# A nanobody against an Azoarcus anti-anti-sigma factor

The starting design was a nanobody that lay across a helix and an adjoining strand of its target, an anti-anti-sigma factor from Azoarcus.

Target sequence: MSHPADTDQPDAEDRLRVALTGDVDIYAAETLKAQLLDQLLRTRVLELDLAEVSLIDTAGMQILVLLKRTAEREGRELRLSQHSATAAEAIQFLGLGPFFGDPLPIQPQWT

Starting nanobody: QVQLVESGGGLVQPGRSLRLSCAASGYSISDKTLAWYRQAPGKQRELVASINSAGVSIYADSVKGRFTISRDNGKNTVYLQMNSLKPEDTAVYYCNVDIGKYWGQGTQVTVSS

Predicted structure:
Amino acid sequence: MSHPADTDQPDAEDRLRVALTGDVDIYAAETLKAQLLDQLLRTRVLELDLAEVSLIDTAGMQILVLLKRTAEREGRELRLSQHSATAAEAIQFLGLGPFFGDPLPIQPQWT
Amino acid sequence: QVQLVESGGGLVQPGRSLRLSCAASGYSISDKTLAWYRQAPGKQRELVASINSAGVSIYADSVKGRFTISRDNGKNTVYLQMNSLKPEDTAVYYCNVDIGKYWGQGTQVTVSS
């Protein structure tokens, strides 16, 4: 018995761009980790669009850190983009901008 | 015995809508991650949308804003609402329950003018 999904490793050499929606927090942590790791390991570059992320806490941020470290370990790439104000502020608050390396839409400035 | 019954596919004109359903029996979806994948002729299978047990969804960029994945745990069913269909959406659509563990048989969606 063969199922198309059982035998394929789609997009290992390609990019996958996905939009993430919902709360990225402690209550979702284990199931979200499994969900995102599955997609990370299926592609060469995973881009996460964060525009619809309405809440992200420390547990959610730890999942993104895990994804970034896993991508580097496995020779893959994680990119974050279109950060909601909430996601950008969380990254800045935790000092993780340089770790992720993606441009943030919110920047401190004097005007 | 776990069974996934997909329905809602068909032939439609561009710009129309379809709603796919995947009803599970013999296995609770309530604490599982659910997904829809699709495979067009000559192409590799690709993710369309996924929703976890906490309601966090991911969508392929190609369907963002047009497709919506949802779940009804009481009916043990996952749905894909497909709006503004394009010829590029033509594929066999597969539901997946429990991250790669159980798969439906696939339902054909054909978008042709």

Residues are numbered sequentially along each chain, not by an antibody scheme. All structures and binding outcomes here were computed, and none was measured.

Binder S57, Y59 and D61 made backbone hydrogen bonds with T21, A19 and R17 of the target strand, while binder K64 formed a salt bridge with target D49. In CDR2, V56 and I58 packed against hydrophobic target residues from both strand and helix. Along the helix, binder T33, S50 and N52 met target T31 or Q35, and binder Y37, L47 and I99 covered target A34, D38 and Q39.

Each mutant was compared with the parent sequence, meaning the best design up to that point.

## N52G

N52G increased predicted affinity. The CDR2 asparagine had packed against target T31 and Q35 and hydrogen-bonded to Q35, whereas glycine only grazed T31. However, binder S53 gained a backbone hydrogen bond to target T31, V56 reached target A28, and I58 traded target L20 for Q35. Removing the side chain may have let the loop settle against the helix. This mutant became the parent sequence.

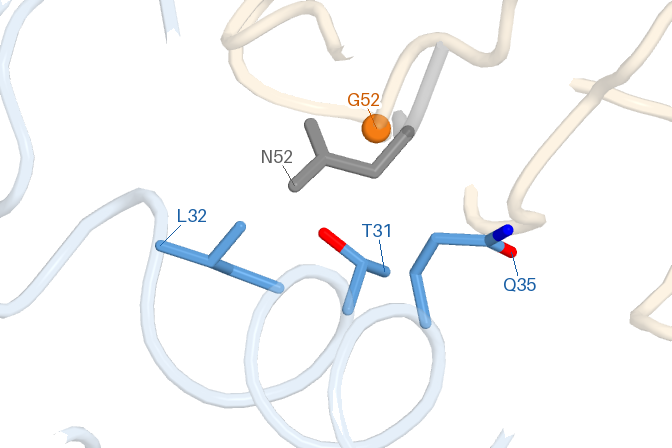
N52G beside target T31, L32 and Q35, with the old side chain gray, the new one orange and target residues blue. Only one of the repeated predictions is pictured each time, with dashes for its possible hydrogen bonds; the description keeps to bonds found in a majority of the models.

## I99L

With I99L, computed binding went down sharply. In CDR3, isoleucine had rested on target A34 and D38; leucine touched A34 and Q35 instead, and binder S53 lost its bond to target T31. The two side chains are equal in size, so shape was the likelier problem. The parent sequence kept I99.

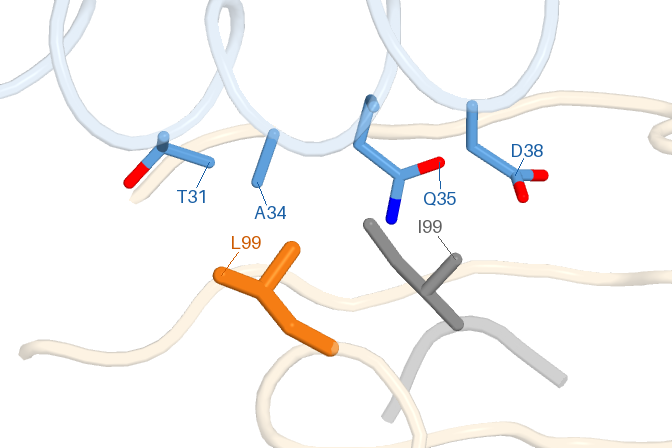
I99L with target T31, A34, Q35 and D38.

## S50L

S50L was far less likely to bind, by the model, and was dropped. The small CDR2 serine had only brushed target Q35, and the mutant could not be placed reliably on the target. There may have been too little room for leucine beside the helix.

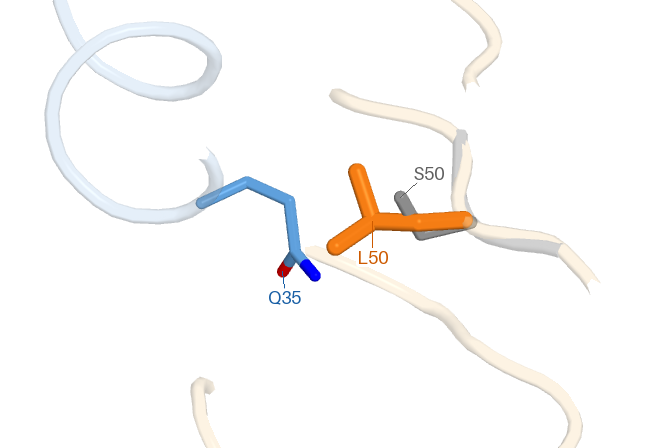
S50L, laid onto the earlier design's pose, with target Q35.

## G100R

G100R was predicted to stabilize the complex. Glycine had made no lasting contact from this CDR3 position, but arginine packed against target D38 and R42 and formed a salt bridge with D38. The added contact plausibly outweighed the cost of bringing a positive charge near target R42. The change was carried forward, making N52G+G100R the parent sequence.

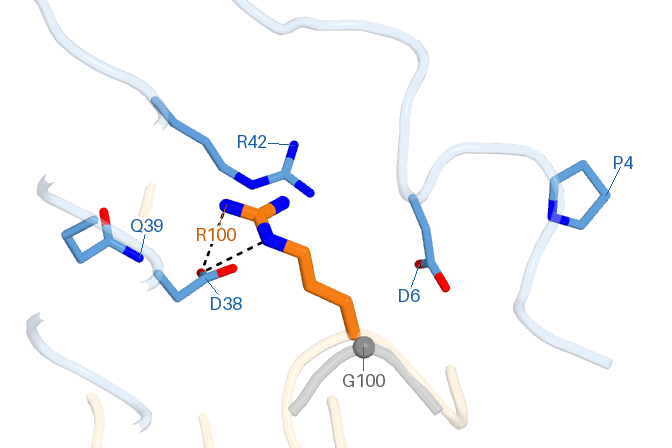
G100R among target P4, D6, D38, Q39 and R42.

## S53F

Predicted affinity decreased steeply with S53F. The backbone hydrogen bond between this CDR2 serine and target T31 had linked the loop to the helix; with phenylalanine, no dependable binding arrangement emerged. A bulky ring probably did not suit so close an approach, and serine stayed.

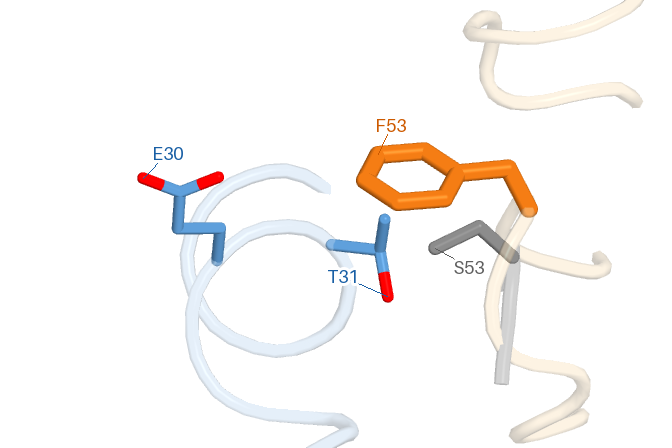
S53F near target E30 and T31.

## G52L

G52L was expected to reduce affinity greatly and was not kept. Glycine had scarcely touched target T31, while leucine packed against target Q62 and V65 with the nanobody in a different pose. Together with the gain on removing asparagine, this suggested that the original pose left little space at binder position 52.

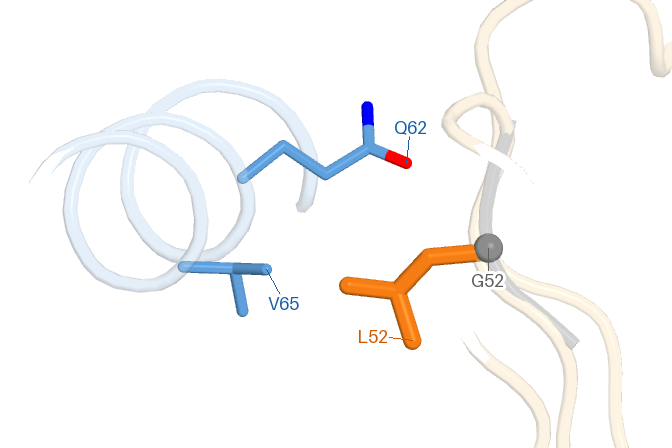
G52L with target Q62 and V65, the old binder laid onto the new pose.

## R100T

Computed binding went down with R100T. Threonine, short and neutral, made only glancing contact with target D38 and R42, giving up arginine's packing and its salt bridge to D38. That loss may have contributed to the decline. Arginine was retained.

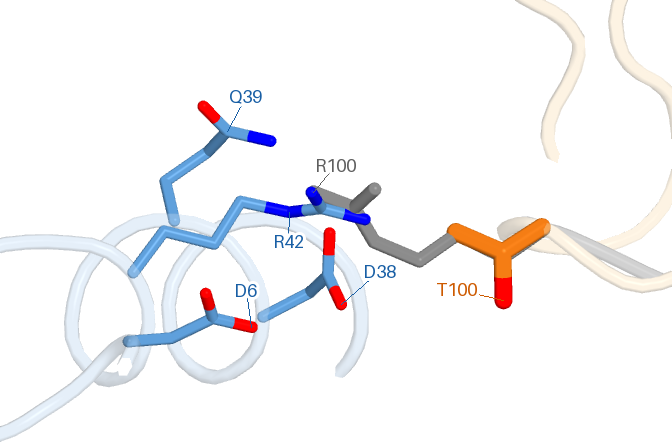
R100T with target D6, D38, Q39 and R42.

## R100P

R100P left predicted affinity about the same, so the parent sequence stood. Proline had no steady contact with the target, and the salt bridge to target D38 disappeared. Elsewhere, binder Y37 gained a hydrogen bond to target D38 and packing on R42, and binder T33 packed on target T31, while V56 lost target L32 and I99 lost target A34. These shifts, or a stiffer CDR3, may have compensated; the salt bridge was evidently dispensable in this mutant.

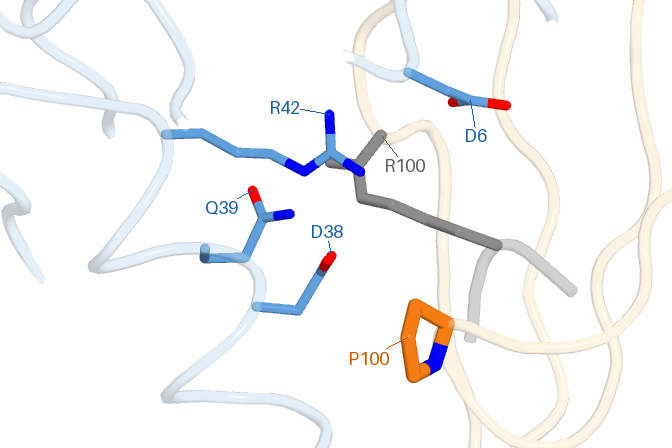
R100P with target D6, D38, Q39 and R42.

## I99T

I99T made little difference to computed binding and was not adopted. Isoleucine by now touched target A34, Q35 and D38, of which threonine kept only D38. Binder Y37 gained a hydrogen bond to target D38, and V56 lost target L32. Threonine shares isoleucine's branch at the beta carbon, which leucine lacks, so that shape may have mattered more than hydrophobicity.

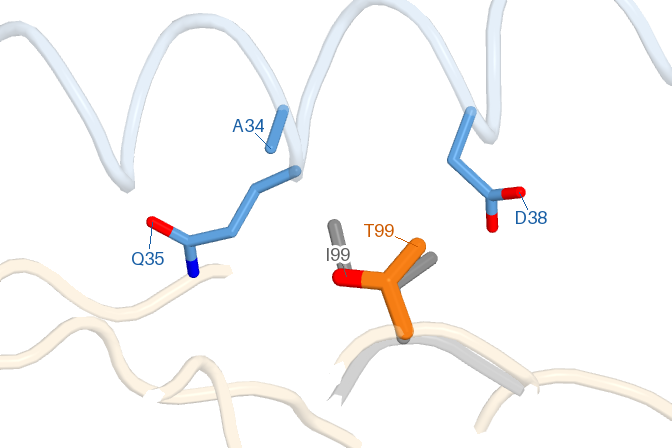
I99T against target A34, Q35 and D38.

## S57N

S57N was predicted to destabilize the complex. Asparagine preserved this CDR2 position's backbone pairing with target T21, and binder Y59 even added packing on T21, so the contacts did not explain the result. Asparagine's lower preference for strand conformations was one possible cause. The change was discarded.

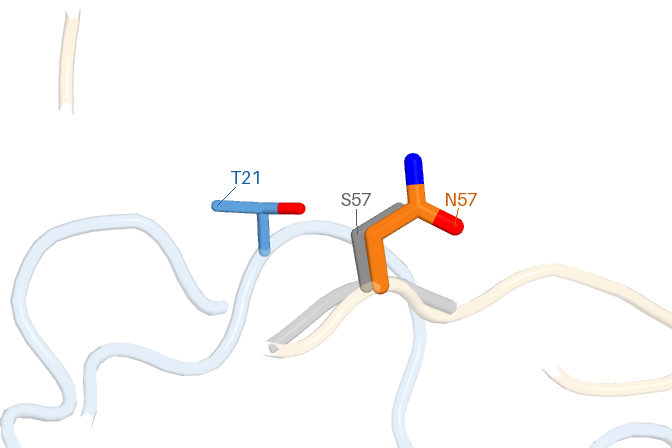
S57N beside target T21.

## Y59F

The Y59F mutant was about as likely to bind as the parent sequence, by the model. This CDR2 residue paired with target A19 through its backbone both before and after, suggesting that the tyrosine hydroxyl contributed little. Tyrosine remained in place.

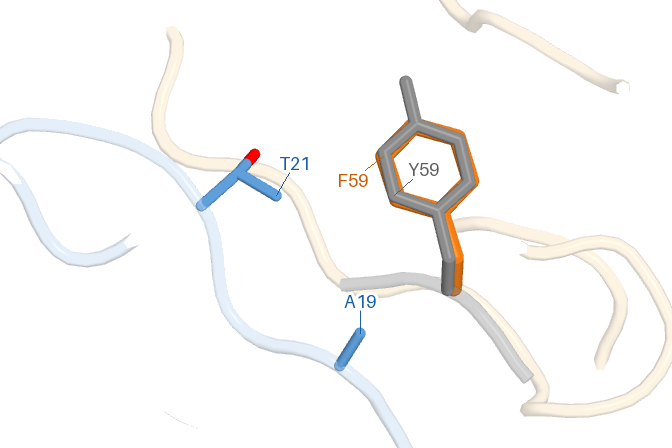
Y59F with target A19 and T21.

## Y59W

Y59W decreased predicted affinity and was set aside. Tryptophan kept the backbone bond to target A19 and added packing on it, while neighbouring binder I58 exchanged target Q35 for L20. The larger ring may have nudged the CDR2 strand away from its preferred fit, despite the extra contact.

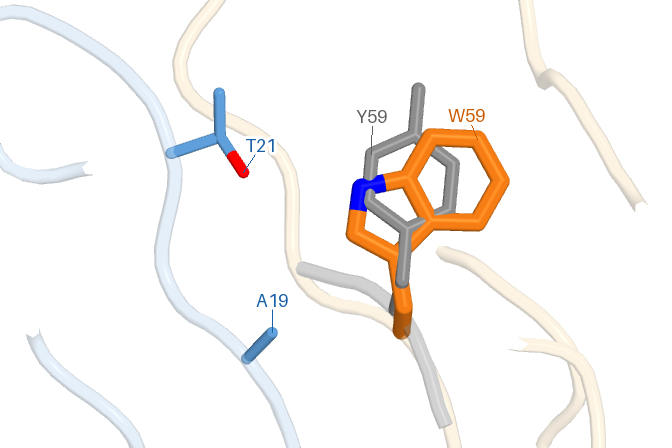
Y59W with target A19 and T21.

## V56L

V56L had no clear effect on predicted affinity, and valine was kept. Leucine held the CDR2 contacts with target A28 and L32 and extended to target G22. Binder T33 gained a hydrogen bond to target T31 and I58 regained target L20, but binder T33, S53 and A54 lost contacts with target Q35, T31 and A28, respectively. The extra bulk seemed to redistribute contacts without net benefit.

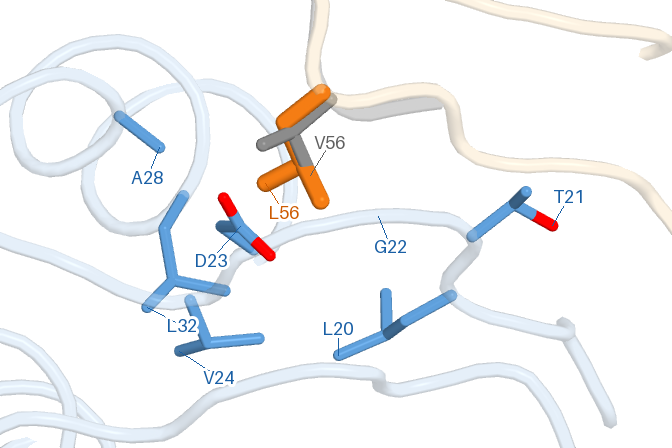
V56L among target L20 through V24, A28 and L32.

## I99P

I99P was predicted to destabilize the complex severely, so isoleucine stayed. Proline retained packing on target D38 but lost A34 and Q35, and binder V56 lost target L32. The tolerated threonine had the same losses, though it also gained the bond from binder Y37. Proline's restricted backbone and missing amide hydrogen may have distorted CDR3 here.

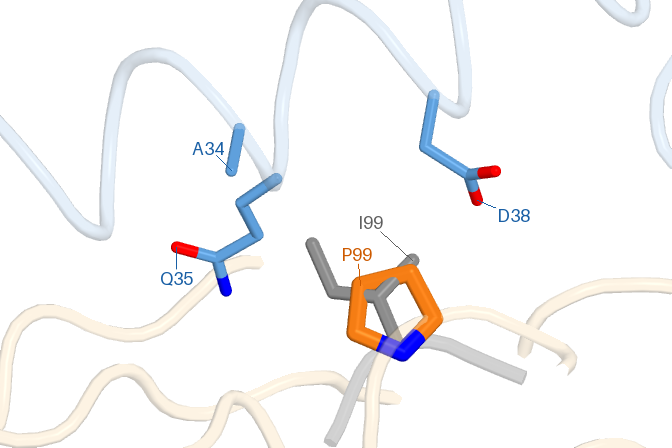
I99P against target A34, Q35 and D38.

## S53G

By the model, S53G was less likely to bind. The backbone hydrogen bond to target T31 was lost, leaving glycine in only faint contact. With phenylalanine also disfavored, serine seemed small enough to fit while still supporting that bond, and it was retained.

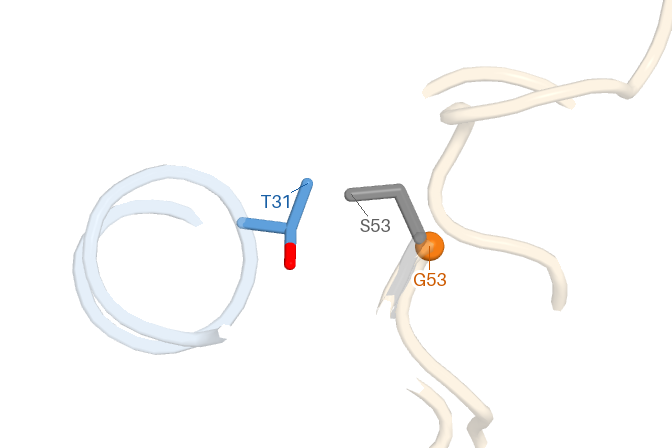
S53G beside target T31.

## A54G

Computed binding held roughly steady with A54G. The CDR2 alanine had packed on target Y27 and A28, whereas glycine merely skimmed those residues and target T31. The methyl group apparently added little at this end of the helix. The parent sequence was unchanged.

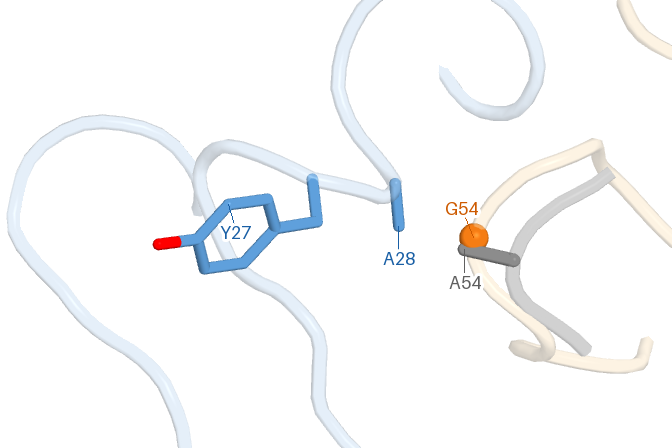
A54G near target Y27 and A28.

## Y59L

Y59L was expected neither to enhance nor to reduce affinity appreciably, and it was not carried forward. The backbone bond to target A19 persisted, while binder V56 shifted from target L32 to L20. Position 59 thus appeared to need no aromatic ring, consistent with a role played mainly by its backbone.

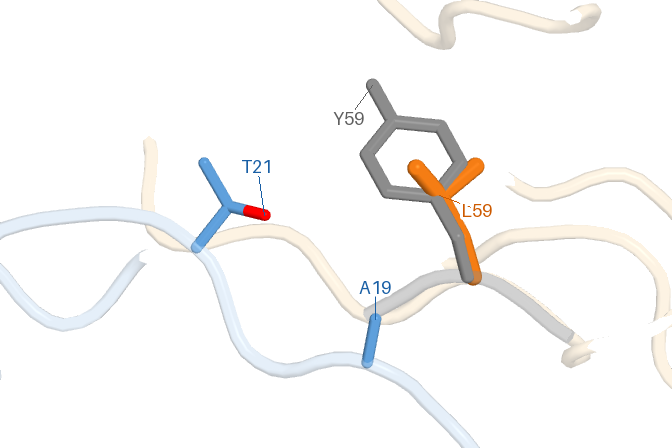
Y59L with target A19 and T21.

## T33N

Predicted affinity increased with T33N. Both threonine and asparagine hydrogen-bonded from CDR1 to the backbone of target T31, but the packing moved from target Q35 to T31 itself. Framework Y94 of the binder also gained contact with target P4. The longer amide side chain may have fitted this turn of the helix better, though the distant contact could have helped too. This mutant became the parent sequence.

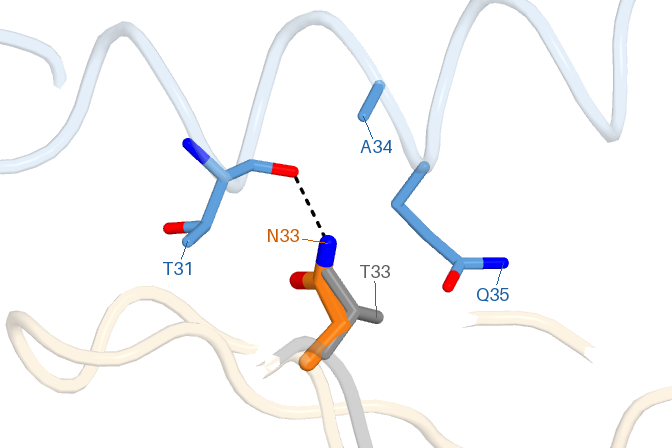
T33N with target T31, A34 and Q35.

## R100K

R100K was expected to reduce affinity and was not kept. In this parent sequence, arginine formed salt bridges with target D8 and D38 and packed on D38 and R42. Lysine kept the D38 bridge and the unfavorable proximity to R42, but lost D8 and the packing; binder W103 also lost target A5. Positive charge alone was apparently no substitute for arginine's broad guanidinium group.

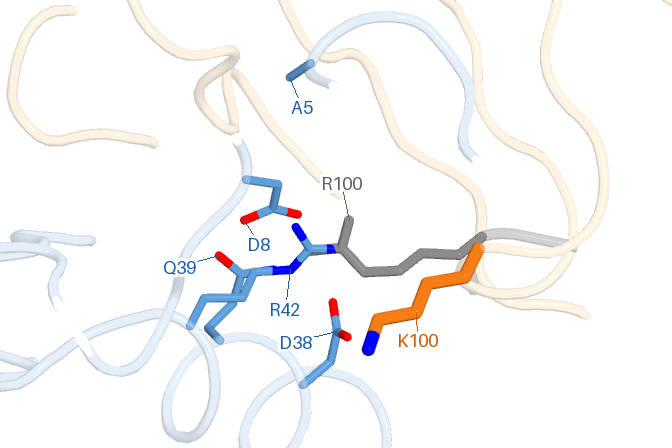
R100K among target A5, D8, D38, Q39 and R42.

## The resulting design: T33N+N52G+G100R

The best design overall was T33N+N52G+G100R. Its predicted affinity was far higher than that of the starting nanobody, and its interface was modelled with confidence.

Final nanobody: QVQLVESGGGLVQPGRSLRLSCAASGYSISDKNLAWYRQAPGKQRELVASIGSAGVSIYADSVKGRFTISRDNGKNTVYLQMNSLKPEDTAVYYCNVDIRKYWGQGTQVTVSS

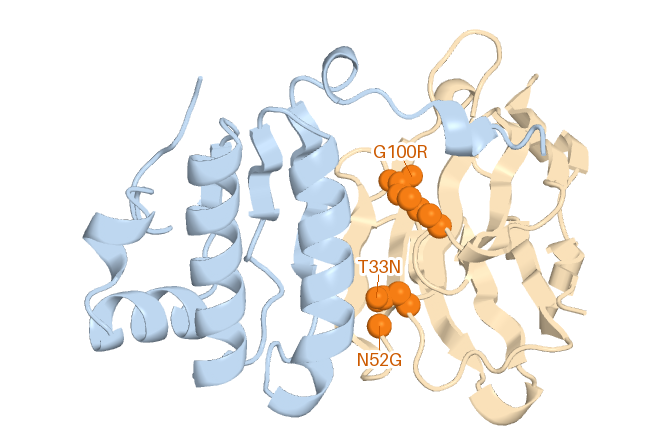
The whole final complex, with the target pale blue, the binder pale orange and side chains that differ from the start as orange spheres.

## What the predictions favor

The predictions favored a binder that paired with the target strand and fitted closely against the helix. Binder positions 57, 59 and 61 supplied the backbone pairing with target T21, A19 and R17. Serine was preferred to asparagine at 57, and 59 accepted tyrosine, phenylalanine or leucine but did worse with tryptophan. Valine or leucine at binder 56 covered target A28 and L32, next to I58 on target V18, L32, Q35 and L36.

Near target T31 and Q35, the preferred binder residues were small or polar: asparagine at 33, serine at 50 and 53, glycine at 52, and alanine or glycine at 54. Bulky hydrophobic side chains at 50, 52 or 53 are the clearest thing to avoid, since each one tried displaced the nanobody or left its pose uncertain.

Around target D38, the predictions favored beta-branched isoleucine or threonine at binder 99 and strongly disfavored leucine and proline. At binder 100, arginine reached target D8 and D38 and outperformed glycine, threonine and lysine, although proline matched it without a salt bridge.

Binder Y37 and L47 on target Q39, K64 on target D49, and R45, Y94 and W103 on the target's N-terminal segment completed the interface. Like I58 and D61, they were never varied, so their side-chain preferences remain untested.